Reading a minibinder interface on a CAP domain

The binder covers a surface made of exposed strands, the neighboring loops and a proline-bearing helix on a CAP domain-containing protein from Rhodobacterales. The 87-residue minibinder meets it mainly with its second strand and second helix. All structures and binding outcomes here are computational estimates, and none has been measured.

Target sequence: MRLTKSIVALALGSAILAGCNNTGSAPGPEEVRASVSVAPRAELVAAAIVNAQRKRMGLAELEYAPQVSGIARLFASEVSNQTSLSHQSASGAGPGDRLAAGGVQACTFAENIARGQTSPEDVVQSWMASPPHRANILNSRATQYGLGYDPEGQAWVLLLVKPC

Starting binder: MDKEEFLELLENAKAYSDGSYINAQFDSLEDVFEYVYNYLEAAGDYSLESFKEVLRKLFPDYDEEDLDEMLDELYEEFKEYAEEKEQ

Modelled complex:
Amino acid sequence: MRLTKSIVALALGSAILAGCNNTGSAPGPEEVRASVSVAPRAELVAAAIVNAQRKRMGLAELEYAPQVSGIARLFASEVSNQTSLSHQSASGAGPGDRLAAGGVQACTFAENIARGQTSPEDVVQSWMASPPHRANILNSRATQYGLGYDPEGQAWVLLLVKPC
Amino acid sequence: MDKEEFLELLENAKAYSDGSYINAQFDSLEDVFEYVYNYLEAAGDYSLESFKEVLRKLFPDYDEEDLDEMLDELYEEFKEYAEEKEQ
Repeated sequence: MRLTKSIVALALGSAILAGCNNTGSAPGPEEVRASVSVAPRAELVAAAIVNAQRKRMGLAELEYAPQVSGIARLFASEVSNQTSLSHQSASGAGPGDRLAAGGVQACTFAENIARGQTSPEDVVQSWMASPPHRANILNSRATQYGLGYDPEGQAWVLLLVKPC
Repeated sequence: MDKEEFLELLENAKAYSDGSYINAQFDSLEDVFEYVYNYLEAAGDYSLESFKEVLRKLFPDYDEEDLDEMLDELYEEFKEYAEEKEQ
């Protein structure tokens, strides 16, 4: 039993740590599609508030993208369980990797995440009061959005995209 | 670095912190100034130091000393942009 710590990690990670690229670990298009079956009221209200903020600033409204919302919703479930907020999934996949794995080709994309806000009004207000989150919402280059809410951990994910 | 070199960086701008993330292909300085303006408006601080801090976040892989010299020049253009946005 003179095995290195690498062998112990191998024993624990043989099925979990596949060592694939980040895109290969993110949900694929069919899994994302399954997550989009019905948008919760909270997601619809938050998105309407985001678009109201954009309209107030003279920007075009973002178009709902069901596939982007499915990606956001699946990641919101992960965010609920994170020790501290991160744009990286447990596999190391960032927002671009998750979009690509879900079948979304975006030339510009941004992601806002939050946890603990219990209403759509609170989450959007918090984002608009935060400099980097506000800059993402008011980016005129974005044309589509997806929004996910996980009520278990009160986690919110907003993806803003400009398709290629 | 000069302005033409800086404009080439716009195709791969990205930043993240505290639950926000952006990866953008900015088409122009005006697009970058829009992002920075909306950031700094929420912060309530349009200082040169805050302007530089936001742009350093957008270009985290670039040498800060080279970037900072260009940012001093761009700040004067940004102030004009910000004044026009306020009317």

Mutations always refer to the binder. Each variant is made from, and compared with, the reference, meaning the best design so far.

Q: What do Y39N and A43G do in the second helix?

A: Predicted binding is weaker. Binder Tyr39 rests against target Pro131, Pro132 and Ala135, and binder Ala43 against Pro131. The variant has no reliable pose. Both mutations remove nonpolar surface, and glycine can loosen a helix, but their effects cannot be separated.

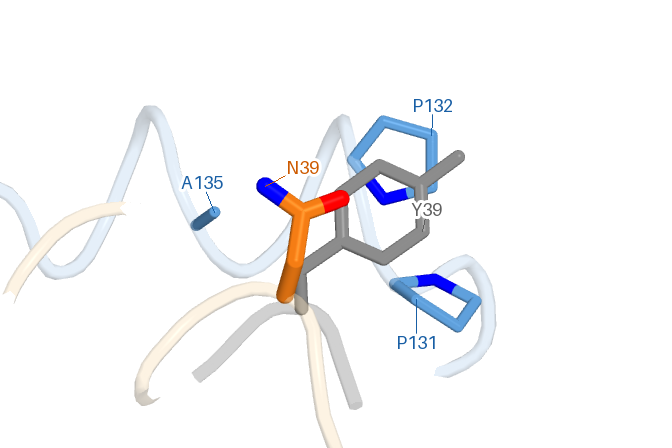
Y39N beside target Pro131, Pro132 and Ala135, with the old side chain gray, the new one orange and target residues blue. Throughout, dashed lines are the polar contacts of just the one model drawn; a bond that most other predictions lack is treated as absent in the text.

Q: How does N38G fare in the same helix?

A: It is computed to be unfavorable. Binder Asn38 lies against target Ala135 and Leu138, while the glycine variant cannot be placed confidently. Lost packing and a more flexible helix are both plausible causes.

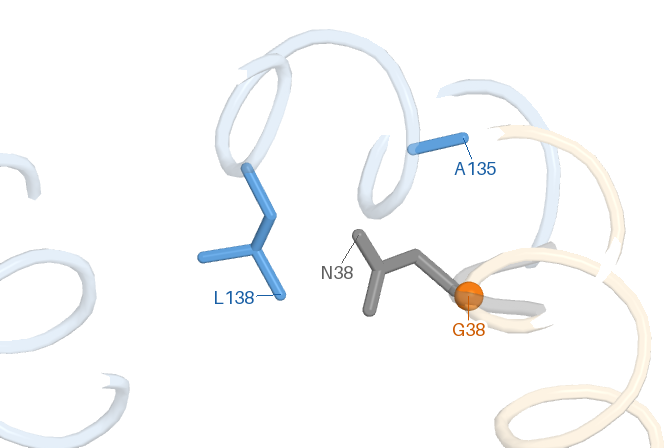
N38G with target Ala135 and Leu138.

Q: What about N23K, in the second strand?

A: This variant scores below the reference. Binder Asn23 leans on target Phe109 and pairs with it backbone to backbone. Lysine could make the same bond, so the contacts do not explain why the pose becomes uncertain.

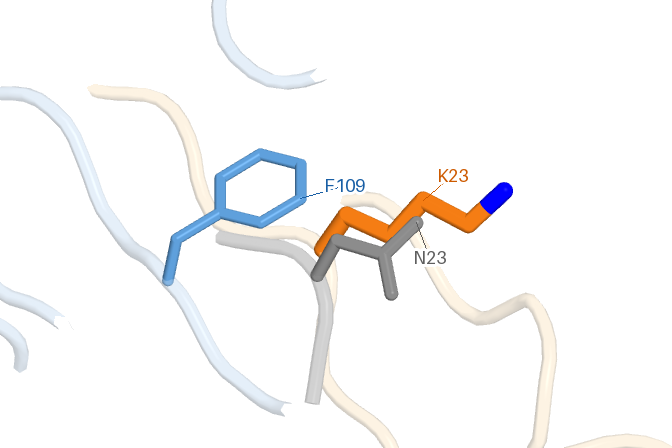
N23K next to target Phe109.

Q: What happens when S20Q, N23T, E34N and N38M are combined?

A: The result is expected to be a weaker binder. In the reference, binder Ser20 nestles against target Pro132 and His133, and binder Glu34 hydrogen bonds to target Ser140. With these and the contacts at 23 and 38 all altered, no dependable pose emerges and no single mutation can be blamed.

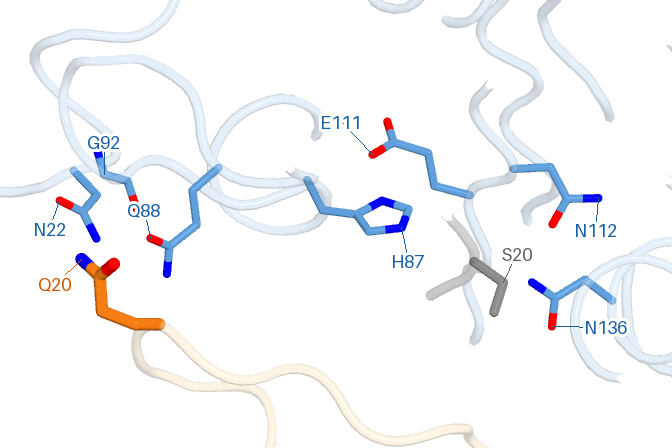
S20Q, overlaid on the earlier design's pose, near target residues including His87, Glu111, Asn112 and Asn136.

Q: How do the strand mutations I22L and N23F compare?

A: Predicted binding is stronger, and this variant becomes the reference. Binder Phe23 keeps the backbone bond and packing with target Phe109 and also reaches Cys107. Binder Leu22 only grazes Ala110 and nearby target residues, where Ile22 packs against Ala110. Binder Phe26 and Asp31 gain packing against target Arg141. The ring's broader nonpolar contact may help, though it is not tested alone.

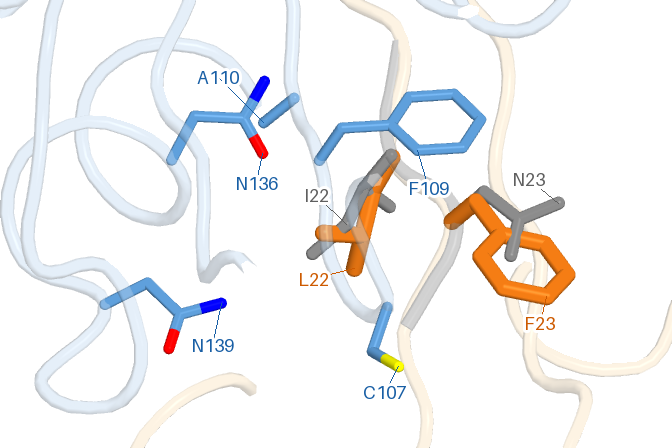
N23F and I22L with target Cys107, Phe109, Ala110, Asn136 and Asn139.

Q: What follows from F23L with Y39F?

A: The pair is computed to be strongly unfavorable, and no pose is trustworthy. The binder gives up the ring lying on target Cys107 and Phe109, along with the hydroxyl of the tyrosine covering Pro131 and Pro132. Both changes are conservative, and the contacts do not account for so large a drop.

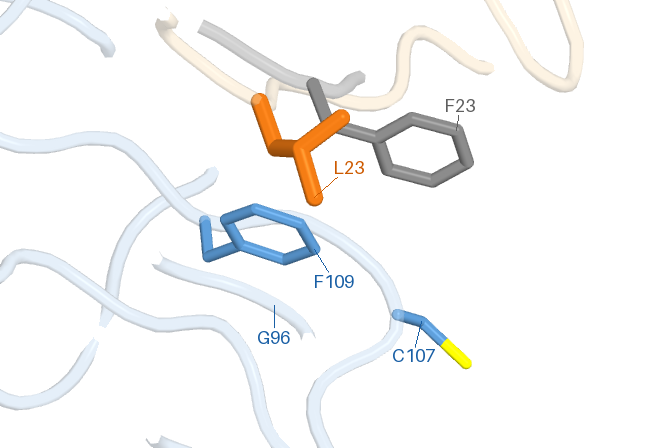
F23L, overlaid on the earlier design's pose, with target Gly96, Cys107 and Phe109.

Q: What is the effect of E34V in the second helix?

A: Predicted binding is much weaker. Binder Glu34 packs against target Ser140 and hydrogen bonds to its side chain and backbone; the valine variant has no settled pose. Short, branched valine may lack the reach, and it suits helices less well.

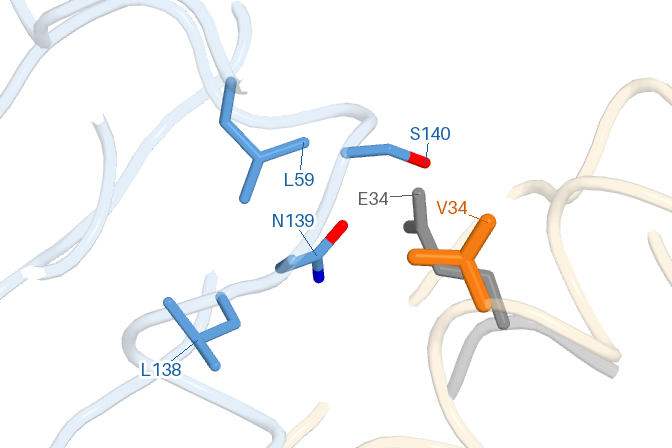
E34V near target Leu59, Leu138, Asn139 and Ser140.

Q: How do F23K, Q25D, E34M and E86D fare together?

A: They score above the reference, and all are carried forward. In its loop, binder Asp25 keeps the contacts of Gln25 and adds a hydrogen bond to target Thr108 and salt bridges to Arg141 and Lys162. A negative charge suits these basic neighbors and may drive the gain, although it is not isolated.

Binder Lys23 retains target Phe109 but loses Cys107; unfavorable alone earlier, lysine is tolerated in this company. Binder Met34 packs on target Ser140 without hydrogen bonds, suggesting that length matters more than polarity there. Binder Asp86, in the fourth helix, has no lasting contact. Elsewhere, binder Asp31 and Asn38 gain hydrogen bonds to target Ser140 and Arg134, while binder Ser20 loses those to Pro132 and His133.

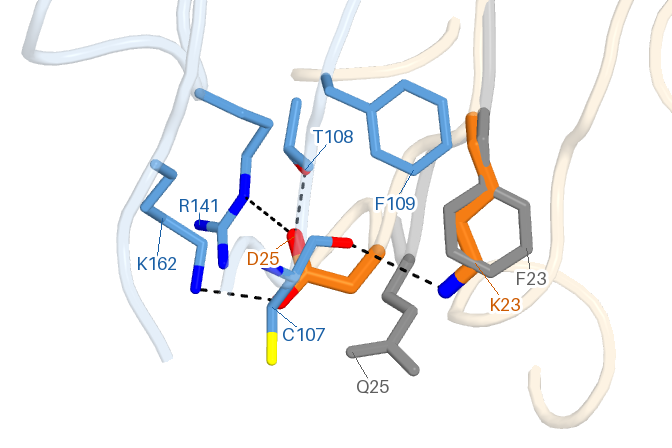
Q25D and F23K with target Cys107, Thr108, Phe109, Arg141 and Lys162.

Q: What does Y16Q do in the first strand?

A: It is computed to be favorable and joins the reference. Binder Tyr16 has no consistent target contact, whereas Gln16 settles against target His87. The flexible side chain probably fits this edge better, despite the loss of a hydrogen bond from binder Ser20 to target Asn136.

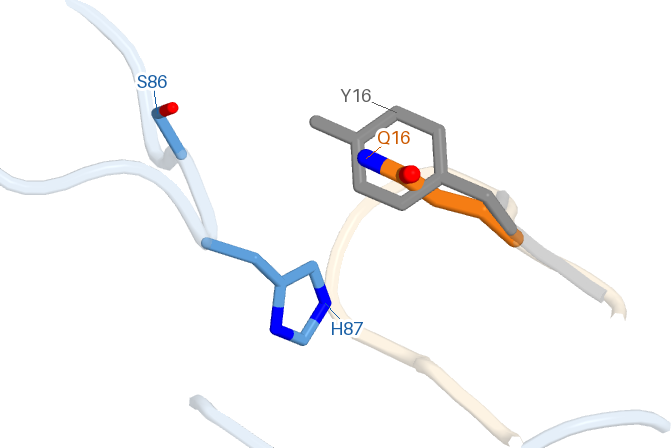
Y16Q beside target Ser86 and His87.

Q: What comes of D31E and Y39W in the second helix?

A: This variant is expected to be a stronger binder and takes over as the reference. Binder Glu31 keeps the packing and salt bridge with target Arg141 but drops the hydrogen bond to Ser140. Binder Trp39 covers target Pro131, Pro132 and Ala135, as tyrosine does, and binder Ser17 now touches Pro132. Aromatic rings stack well on prolines, so the larger ring may help, but either mutation could be responsible.

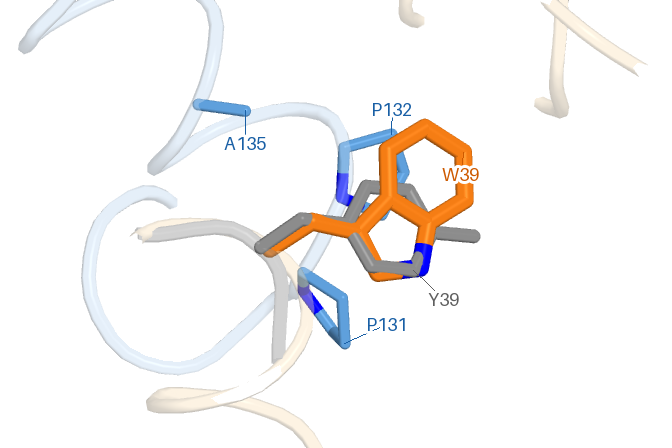
Y39W with target Pro131, Pro132 and Ala135.

Q: How does the design respond to A24L and E31D?

A: It scores far below the reference. Binder Ala24, in the second strand, just brushes target Cys107 and Thr108, and binder Glu31 pairs with Arg141. The variant lacks a convincing pose. Since Asp31 forms that salt bridge in earlier references, crowding by leucine is a reasonable but unproven suspect.

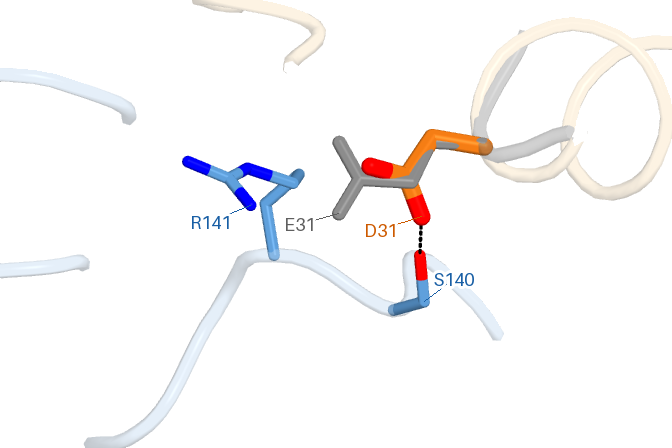
E31D with target Ser140 and Arg141.

Q: What about Q16I and S17P, both in the first strand?

A: Predicted binding is far weaker. Binder Ile16 loses glutamine's contact with target His87, while binder Pro17 still meets Pro132. Proline lacks a backbone NH and may distort the strand, though the pair is only tested together.

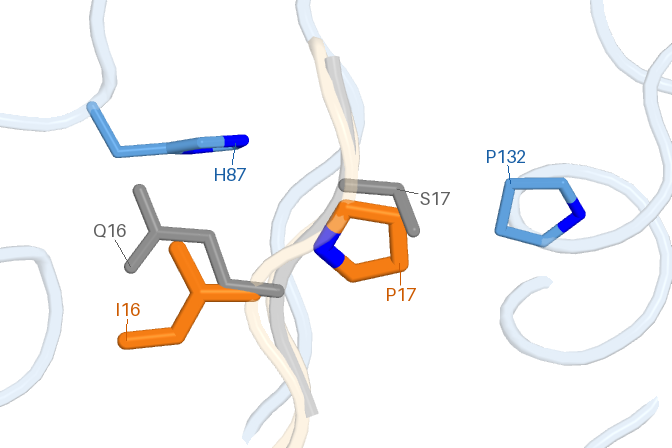
S17P and Q16I with target His87 and Pro132.

Q: What happens with G19A in the loop and Y21H in the second strand?

A: The combination is computed to be highly unfavorable, with no reliable placement. The backbone of binder Gly19 hydrogen bonds to target His87, His133 and Ile113. Binder Tyr21 packs against target His87, Pro95 and Phe109, while its backbone bonds to Glu111 and Asn136. Alanine may strain or crowd the turn, and histidine offers a smaller, more polar ring.

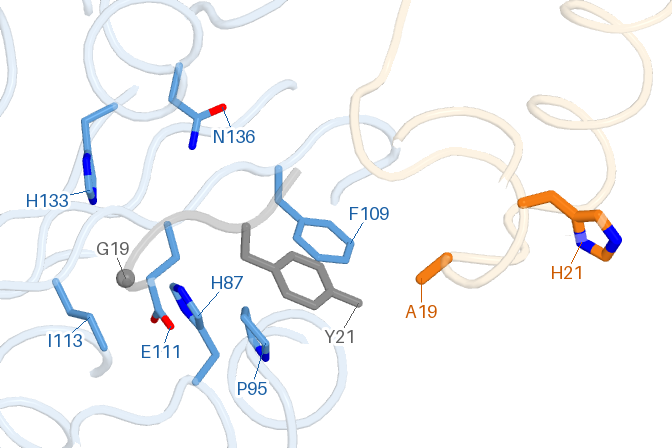
Y21H and G19A, overlaid on the earlier design's pose, with target residues including His87, Pro95, Phe109, Ile113 and His133.

Q: How does S17L fare alone?

A: It is expected to be a weaker binder. Binder Leu17 touches target Pro132 as serine does, but binder Gln16 loses target His87 and binder Asp18 loses its backbone bond to His133. The extra bulk probably displaces these neighbors.

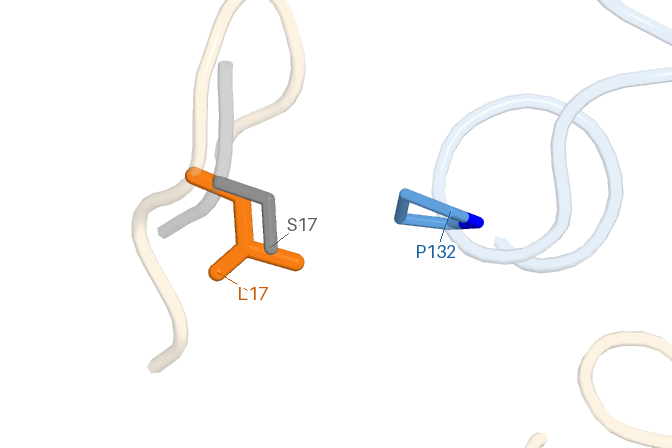
S17L beside target Pro132.

Q: What do D25E and A42Q do?

A: Predicted binding is much weaker. Binder Glu25 keeps its backbone bonds but loses the packing on target Cys107, the side-chain bond to Thr108 and both salt bridges. In the second helix, binder Gln42 trades alanine's contacts with target Pro131 and Arg134 for Met128 and Ala129. Binder Phe26 and Ala43 also lose their packing. Either longer side chain may spoil a close fit.

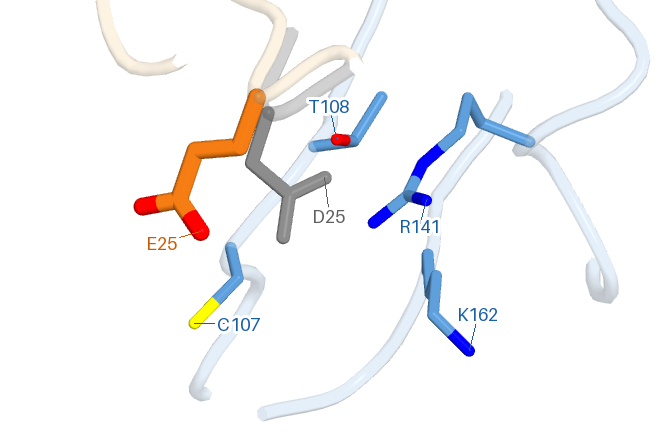
D25E with target Cys107, Thr108, Arg141 and Lys162.

The best design overall carries Y16Q, I22L, N23K, Q25D, D31E, E34M, Y39W and E86D. Its predicted binding is far stronger than the start's, and its interface is modelled with confidence.

Final binder: MDKEEFLELLENAKAQSDGSYLKADFDSLEEVFMYVYNWLEAAGDYSLESFKEVLRKLFPDYDEEDLDEMLDELYEEFKEYAEEKDQ

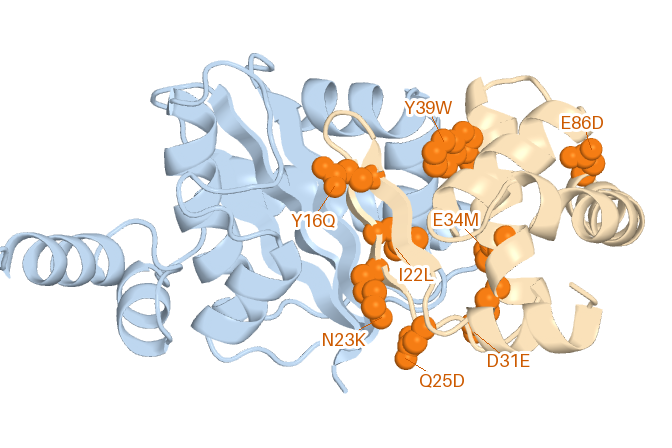
The final complex, with the target pale blue, the binder pale orange and side chains that differ from the start as orange spheres.

For this target, the predictions favor a binder whose residues 18 to 23 make backbone bonds with target His87, Phe109, Glu111, Ile113 and His133, keeping Gly19 and Tyr21. Beside that segment, they favor binder Gln16 against target His87 and small Ser17 against Pro132. The target's basic patch suits binder Asp25, reaching Arg141 and Lys162, and an acid at 31 paired with Arg141. Position 23 accepts several side chains, depending on context.

Along the binder's helix, the models favor a large aromatic at 39 and alanines at 42 and 43 over the target prolines, with Asn38 against target Leu138 and Glu41 paired with Arg134. Position 34 suits a long side chain such as methionine, which ends up against target Leu59. Single mutations argue against binder Leu17, Val34 and Gly38. Combined mutations suggest, less certainly, avoiding proline at 17, changes at 19 and 21, a smaller residue at 39, and longer side chains at 24, 25 and 42.